Designing a nanobody against ribosome-binding factor A

The target is ribosome-binding factor A from Phycisphaerae bacterium: MSIRTEKIGSLIRRIVSETLLREVSDPRIDGLVSITKVEVTADLREARVYVSLLGNKNPAPTVLEGLRSATHRFHRELKEQLTMRTVPHVSFHLDESLKKEADVLRKIDEAMGRVPPSEAADDPVADKD

The starting nanobody, numbered sequentially along its chain: QVQLQESGGGLVQAGGSLRLSCAASGTTIILAQTGWYRQAPGKEREFVATIVRNRPTSYADSVKGRFTISRDNAKNTVYLQMNSLKPEDTAVYYCAVLPSALSPNVYWGQGTQVTVSS

Co-folded model of the target and the binder:
Amino acid sequence: MSIRTEKIGSLIRRIVSETLLREVSDPRIDGLVSITKVEVTADLREARVYVSLLGNKNPAPTVLEGLRSATHRFHRELKEQLTMRTVPHVSFHLDESLKKEADVLRKIDEAMGRVPPSEAADDPVADKD
Amino acid sequence: QVQLQESGGGLVQAGGSLRLSCAASGTTIILAQTGWYRQAPGKEREFVATIVRNRPTSYADSVKGRFTISRDNAKNTVYLQMNSLKPEDTAVYYCAVLPSALSPNVYWGQGTQVTVSS
């Protein structure tokens, strides 16, 4: 990714993150939502926004549909805040990073004796410490 | 540096109530995404409740109607009011804060033990 597309991606990530918390109220979007990365295509026409979810009552596809339903709000904010003639179209994709972080903390708590080890169906990583 | 201090856990009889508190520093709770999670013996850490600006509060089905998440913006503190407690609610309860959707990490408290005796 070029320096220009990397900078544009970072700006889009910040704008989308702020818009999500200020302007978007769709009840399908629940739990904790992180915008983990934005990948902008070389032609600057598309921005792939990766989201990570933690503690959601709704399944990930439903949360993603809630995000997609607000695409016009994200695009409007991009038009207002970017100094580009052509604003990239935003698409939303799942990233598992927050869930992986929560699993690591659980293993730390197990290793420290705060909770008993989970039964084998939970997590393959009870092997360290 | 974000720091979270949970308090309010303890031993309580079934049917009783507790209020958990999570006092935050290094972040502004009204701008953050915040939740309570718990981990019971032999189980995964599970979602309990979340509070995020501009969205309805959300609850796990197992606690809906009994637990209430709230915040006090002046004290920069998040609460979990737990009523009608059951032995199944026994767990370590964790406050989780995502300071913004840009944060690479969720910040967790150290946890507070809640034990509900029958």

All structures and binding outcomes here are computed, not measured.

The binder's Leu98 rests against target Ser34, while its Ala101 touches target Ser17 and makes backbone hydrogen bonds with Ser34 and Ile35. Which binds more strongly, L98H+A101L or the starting design?

Result: The starting design is predicted to be far stronger and remains the working design. The variant cannot be placed reliably on the target, and neither substitution can be blamed alone.

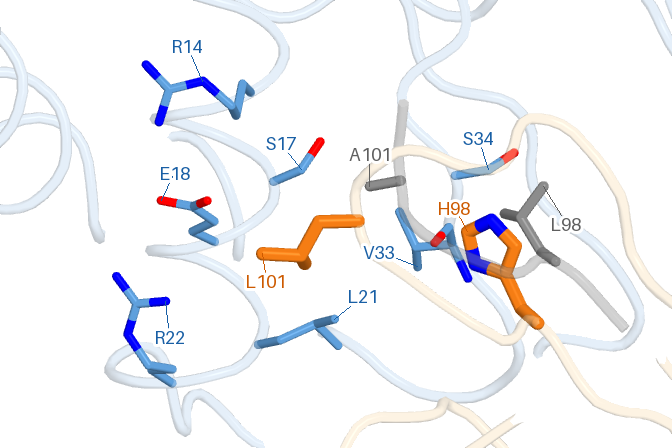
L98H+A101L near target Ser17 and Ser34, with old side chains gray, new ones orange and target residues blue. The close-ups each come from a single predicted structure, whose polar contacts are dashed; the discussion ignores those that don't recur across predictions.

Does A101G, removing the binder's methyl group beside target Ser17, hurt binding?

Result: No, predicted binding is essentially unchanged, and alanine stays. In a shifted pose, glycine only grazes target Arg13, Arg14 and Ser17. The binder's Pro104 gains contacts with target Ser34 and Thr36, perhaps offsetting losses elsewhere.

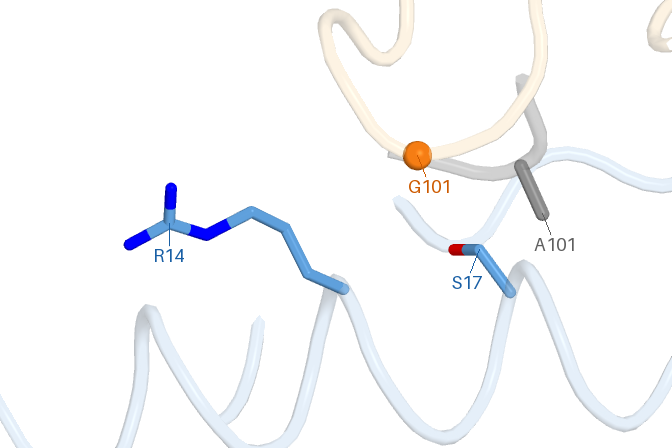
A101G near target Arg14 and Ser17, with the old binder overlaid on the new pose.

The binder's Thr34 scarcely reaches target Leu32, and its Leu98 meets target Ser34. Can you tell whether T34V+L98Q damages the interface?

Result: Yes, predicted binding suffers greatly, and the pair is dropped. No dependable pose emerges to explain why.

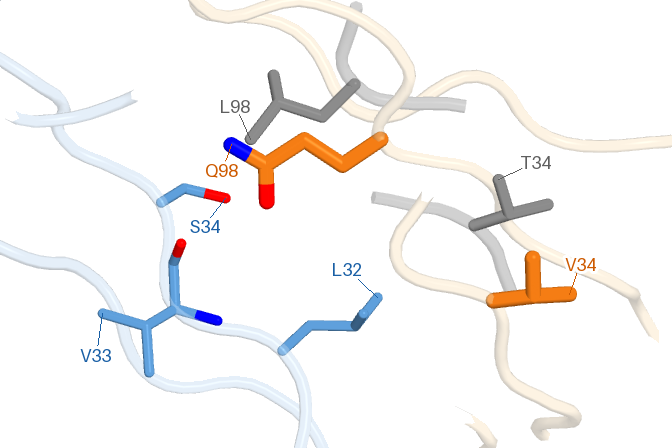
T34V+L98Q beside target Leu32, Val33 and Ser34.

The binder's Val106 lies against target Leu32, Leu54 and Leu98, its backbone bonding to target Glu101. Say we introduce L98H+V106W, also changing the contact with target Ser34. Gain, loss or no real change?

Result: A large predicted loss, with no reliable pose, so neither is kept. Polar histidine may suit this leucine-rich surface poorly, or tryptophan may crowd it.

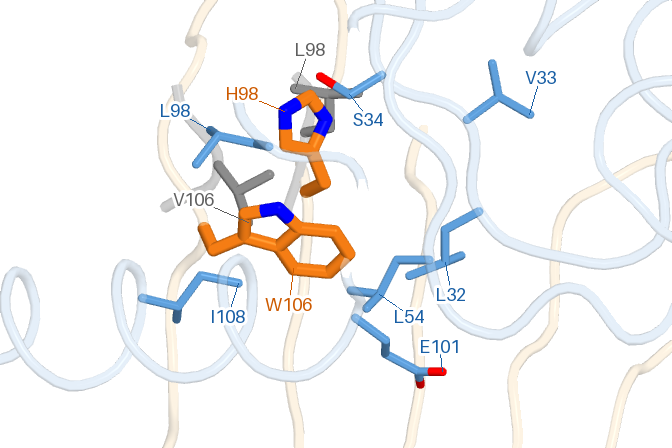
L98H+V106W with target Leu32, Ser34, Leu54 and Leu98.

G35R+L98I replaces a binder glycine that has no consistent target contact, along with the leucine beside target Ser34. How does it rank against the working design?

Result: The working design is predicted to bind far more strongly and stays. The variant finds no convincing pose. Arginine may not fit where glycine sits, though isoleucine could also contribute.

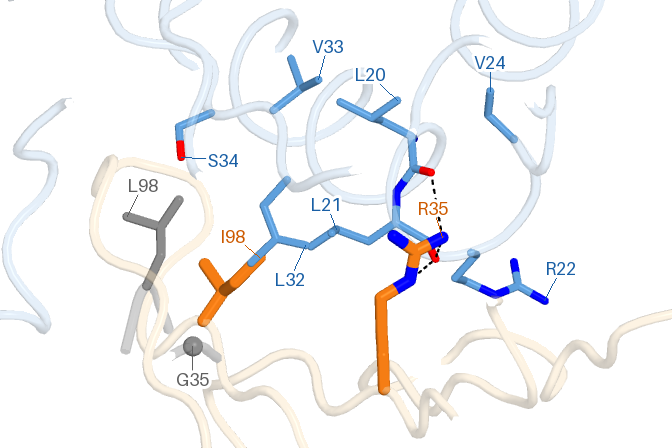
G35R+L98I with target Leu21, Leu32 and Ser34.

The binder's Gln33 touches target Leu32 and Val33 and hydrogen-bonds to the Val33 backbone. Does Q33D hurt binding?

Result: Yes, predicted binding falls sharply, leaving no trustworthy pose, and glutamine stays. Aspartate is shorter, charged and lacks glutamine's hydrogen-bond donor, probably a poor match for backbone flanked by nonpolar side chains.

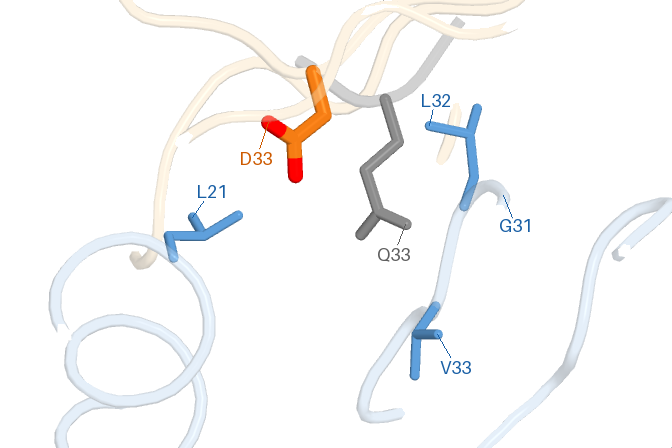
Q33D beside target Leu21, Leu32 and Val33.

The binder's Pro104 brushes target Leu98 and Glu101, while its Val106 contacts both of those plus target Leu32 and Leu54. Would P104I+V106P damage the interface?

Result: No, predicted binding benefits, and this becomes the working design. The pose shifts, leaving the new proline against target Leu54 and the isoleucine skimming target Arg13, Ser34 and Thr36. These sparse contacts do not explain the gain. Proline may stiffen the CDR3 loop usefully, but neither substitution is tested alone.

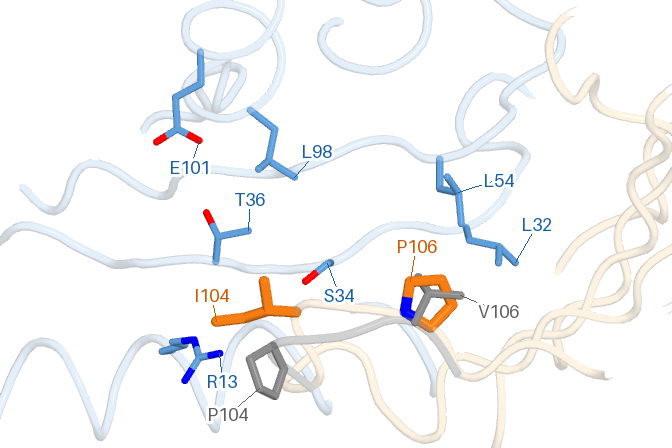
P104I+V106P with target Arg13, Ser34, Thr36 and Leu54.

The binder's Gln33 now touches target Leu21 as well as Leu32 and Val33. Its Arg55 lies along target Ser25 and Ile29, bonding to the backbones of Leu20 and Ile29. Say we make Q33K+R55N. Gain, loss or no real change?

Result: A large predicted loss, and the pair is discarded. No pose is reliable, but both substitutions replace residues that bond to target backbone, so either could be responsible.

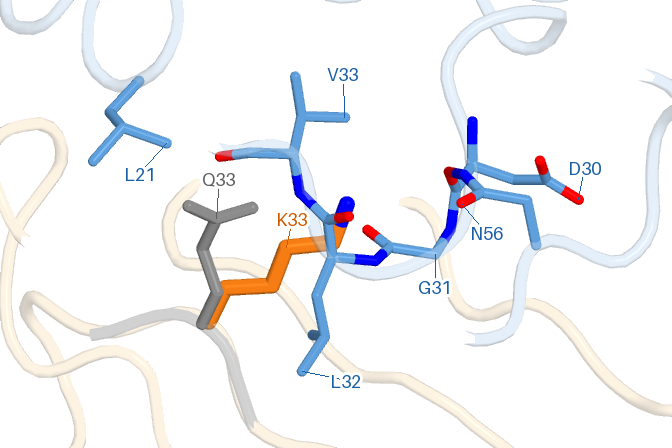
Q33K near target Leu21, Leu32 and Val33, with the variant overlaid on the earlier pose.

The binder's Tyr59 grazes target Lys57, and its Ala101 touches target Ser17 and pairs with the Ile35 backbone. Which binds more strongly, Y59W+A101P or the working design?

Result: Neither, as they are predicted to be equivalent, and the working design stands. Tryptophan remains peripheral. Proline keeps alanine's contacts and adds target Leu20, Leu21 and Ser34, suggesting that a compact ring fits without clear benefit.

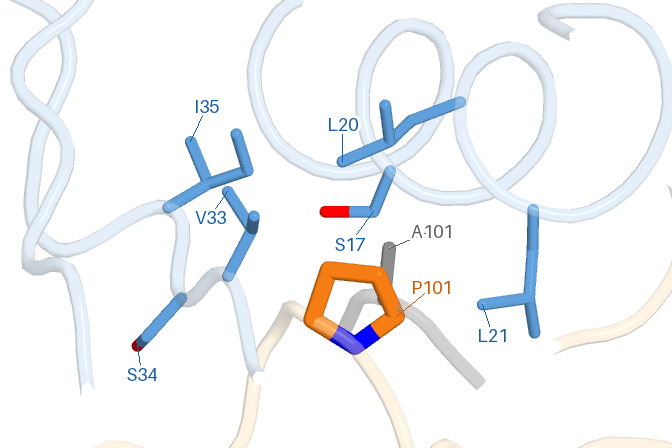
A101P among target Ser17, Leu20, Leu21 and Ile35.

The binder's Thr50 sits against target Gly31. Does T50S hurt binding?

Result: No, it is predicted to help and joins the working design. Serine keeps the contact and hydrogen-bonds to the target's Gly31 backbone, perhaps because losing a methyl lets the hydroxyl approach. The pose also shifts: binder Phe47 reaches target Asn56, while binder Ala101 trades its bond with target Ile35 for one with Ser17.

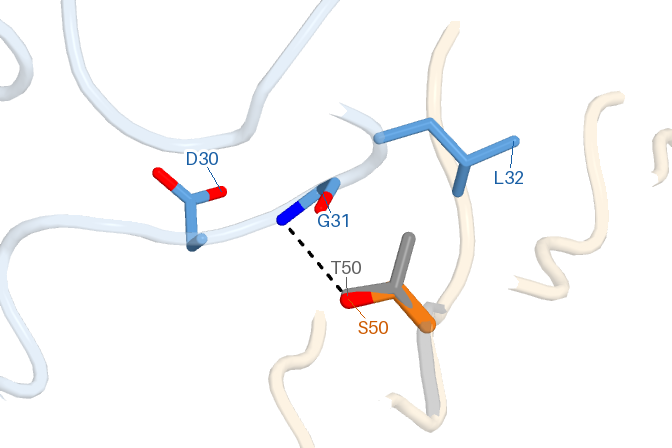
T50S beside target Asp30, Gly31 and Leu32, with the old binder overlaid on the new pose.

The binder's Ser103 bonds through its backbone to target Ser34, and its Ile104 leans on target Arg13 and Thr36. Can you tell whether S103P+I104H damages the interface?

Result: No, binding is expected to hold, though the pair is not adopted. Proline, lacking a backbone NH, loses the bond to target Ser34. The histidine's backbone takes it up in a shifted pose, which may compensate.

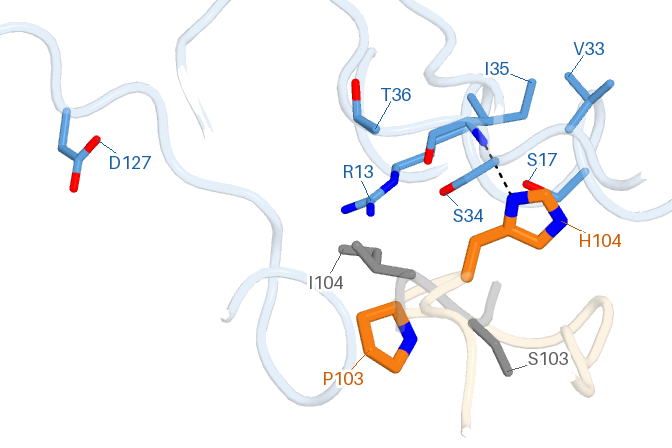
S103P+I104H near target Arg13, Ser34 and Thr36.

Say we build S103R+P106Y, replacing the serine bonded to target Ser34 and the proline against target Leu54. Gain, loss or no real change?

Result: No real change is predicted, so neither is kept. The binder shifts, and arginine makes only glancing contact. Tyrosine covers target Leu32, Ser34 and Leu54 and bonds to the backbones of Leu32, Ser34 and Ser52. Bonds lost elsewhere may cancel these additions.

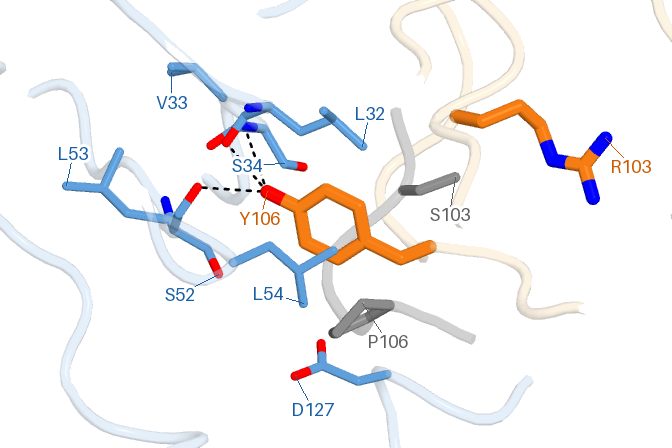
S103R+P106Y with target Leu32, Ser34, Ser52 and Leu54.

The binder's Asn54 touches target Arg22 and bonds to its backbone, while binder Ser103 bonds to target Ser34. Rank N54Y+S103T against the working design: which is stronger?

Result: The variant is predicted to be stronger and becomes the working design. Tyrosine lies against target Arg22 without the hydrogen bond, and threonine keeps the backbone bond to target Ser34. A shift in pose restores the pairing of binder Ala101 with target Ile35. That pairing or an aromatic ring beside arginine may help, but the credit cannot be divided.

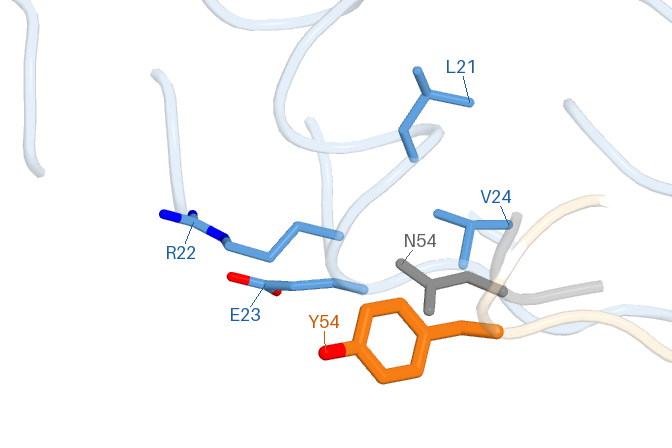
N54Y beside target Leu21, Arg22 and Glu23.

The binder's Leu98 now rests on target Leu32, which binder Thr34 only brushes. Does T34W+L98Y hurt binding?

Result: No, modelled binding is about the same, and the working design is unchanged. Tryptophan hardly engages the target, while tyrosine spans target Leu32, Ser34 and Leu54. Its ring can apparently stand in for leucine, so bulk alone seems unlikely to explain the earlier losses involving this position.

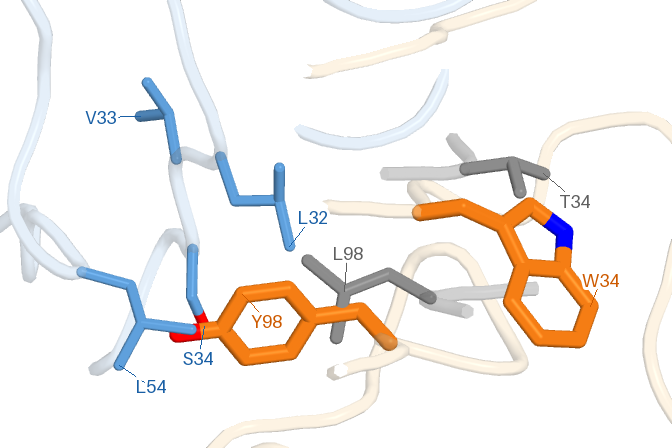
T34W+L98Y near target Leu32, Ser34 and Leu54.

The binder's Val52 makes only faint contact with target Leu21 and Gly31. Would V52Y damage the interface?

Result: Yes, predicted binding suffers badly, and valine stays. Tyrosine meets target Leu21 and bonds to its backbone, so its contacts do not explain the loss. Binder Pro56 does leave target Pro27, hinting that the large ring disturbs how CDR2 sits.

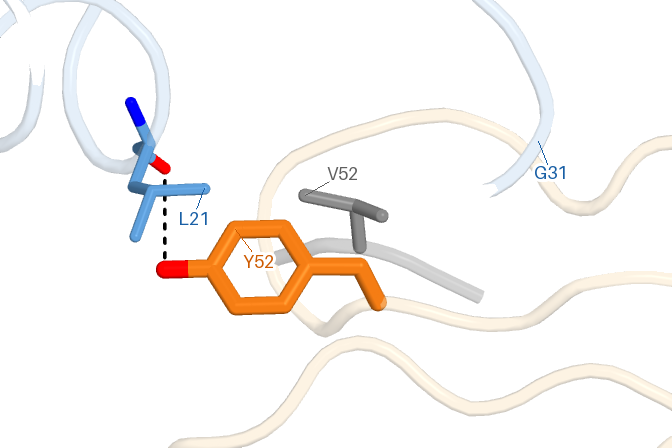
V52Y with target Leu21 and Gly31.

The binder's Ser50 bonds to target Gly31, and its Ala101 touches target Ser17 and Leu21 while pairing with Ile35. Say we introduce S50T+A101L. Gain, loss or no real change?

Result: A large predicted loss, and both are dropped. Threonine gives up the bond to target Gly31, undoing an earlier gain. Leucine adds target Leu20, Val33 and Ser34, but binder Gln33, Arg55 and Pro56 lose contacts, so its bulk may add to the harm.

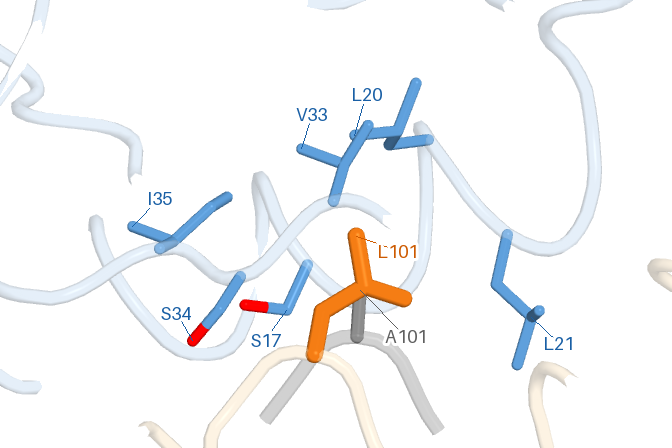
A101L among target Ser17, Leu20, Leu21 and Val33.

The binder's Arg55 bonds to the backbones of target Leu20, Val24 and Ile29, while its Tyr59 skims target Lys57. Which binds more strongly, R55T+Y59F or the working design?

Result: The working design is predicted to be stronger and is retained. The pose shifts, with threonine scarcely reaching target Val24 and Ser25 and phenylalanine remaining peripheral. Losing arginine's hydrogen bonds is the likelier cause, although it is not isolated.

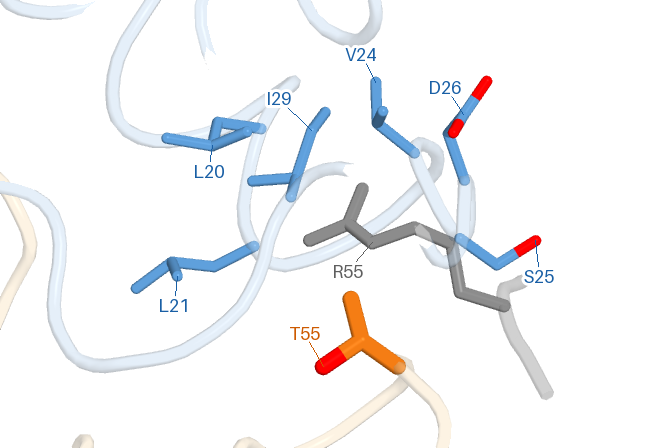
R55T near target Leu20, Val24, Ser25 and Ile29.

The best design overall carries T50S+N54Y+S103T+P104I+V106P and is predicted to bind far more strongly than the start: QVQLQESGGGLVQAGGSLRLSCAASGTTIILAQTGWYRQAPGKEREFVASIVRYRPTSYADSVKGRFTISRDNAKNTVYLQMNSLKPEDTAVYYCAVLPSALTINPYWGQGTQVTVSS

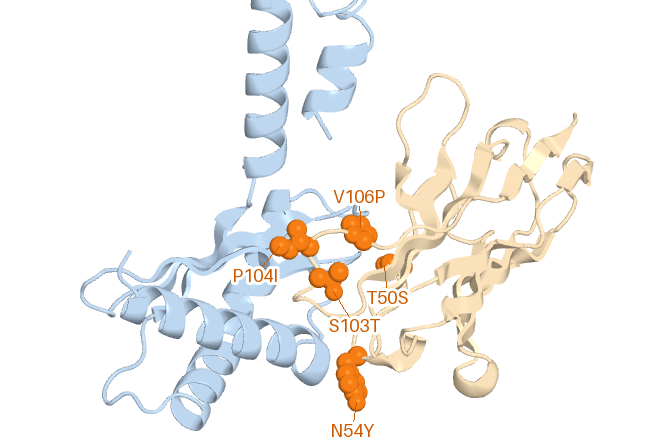
The final complex, with the target pale blue, the binder pale orange and side chains that differ from the start as orange spheres.

The predictions favor a binder that hydrogen-bonds to this target's exposed backbone. That means glutamine at binder position 33 for target Val33, a small serine at 50 for target Gly31, and a long arginine at 55 for target Leu20, Val24 and Ile29. In CDR3, they favor a compact residue at 101, with the loop's backbone meeting target Ser34 and Ile35.

Nonpolar contacts surround these bonds. Binder Leu98 covers target Leu32, and binder Tyr37, Pro106 and Trp108 gather around target Leu54. On the binder, Tyr54 with Thr103, and Ile104 with Pro106, are supported only as pairs.

The predictions argue against charge at binder position 33 and a large ring at 52. Less certainly, they disfavor shorter side chains at 55, leucine at 101, and histidine, glutamine or isoleucine at 98. Extra contacts alone are a poor guide, since several larger side chains touch more of the target without improving predicted binding.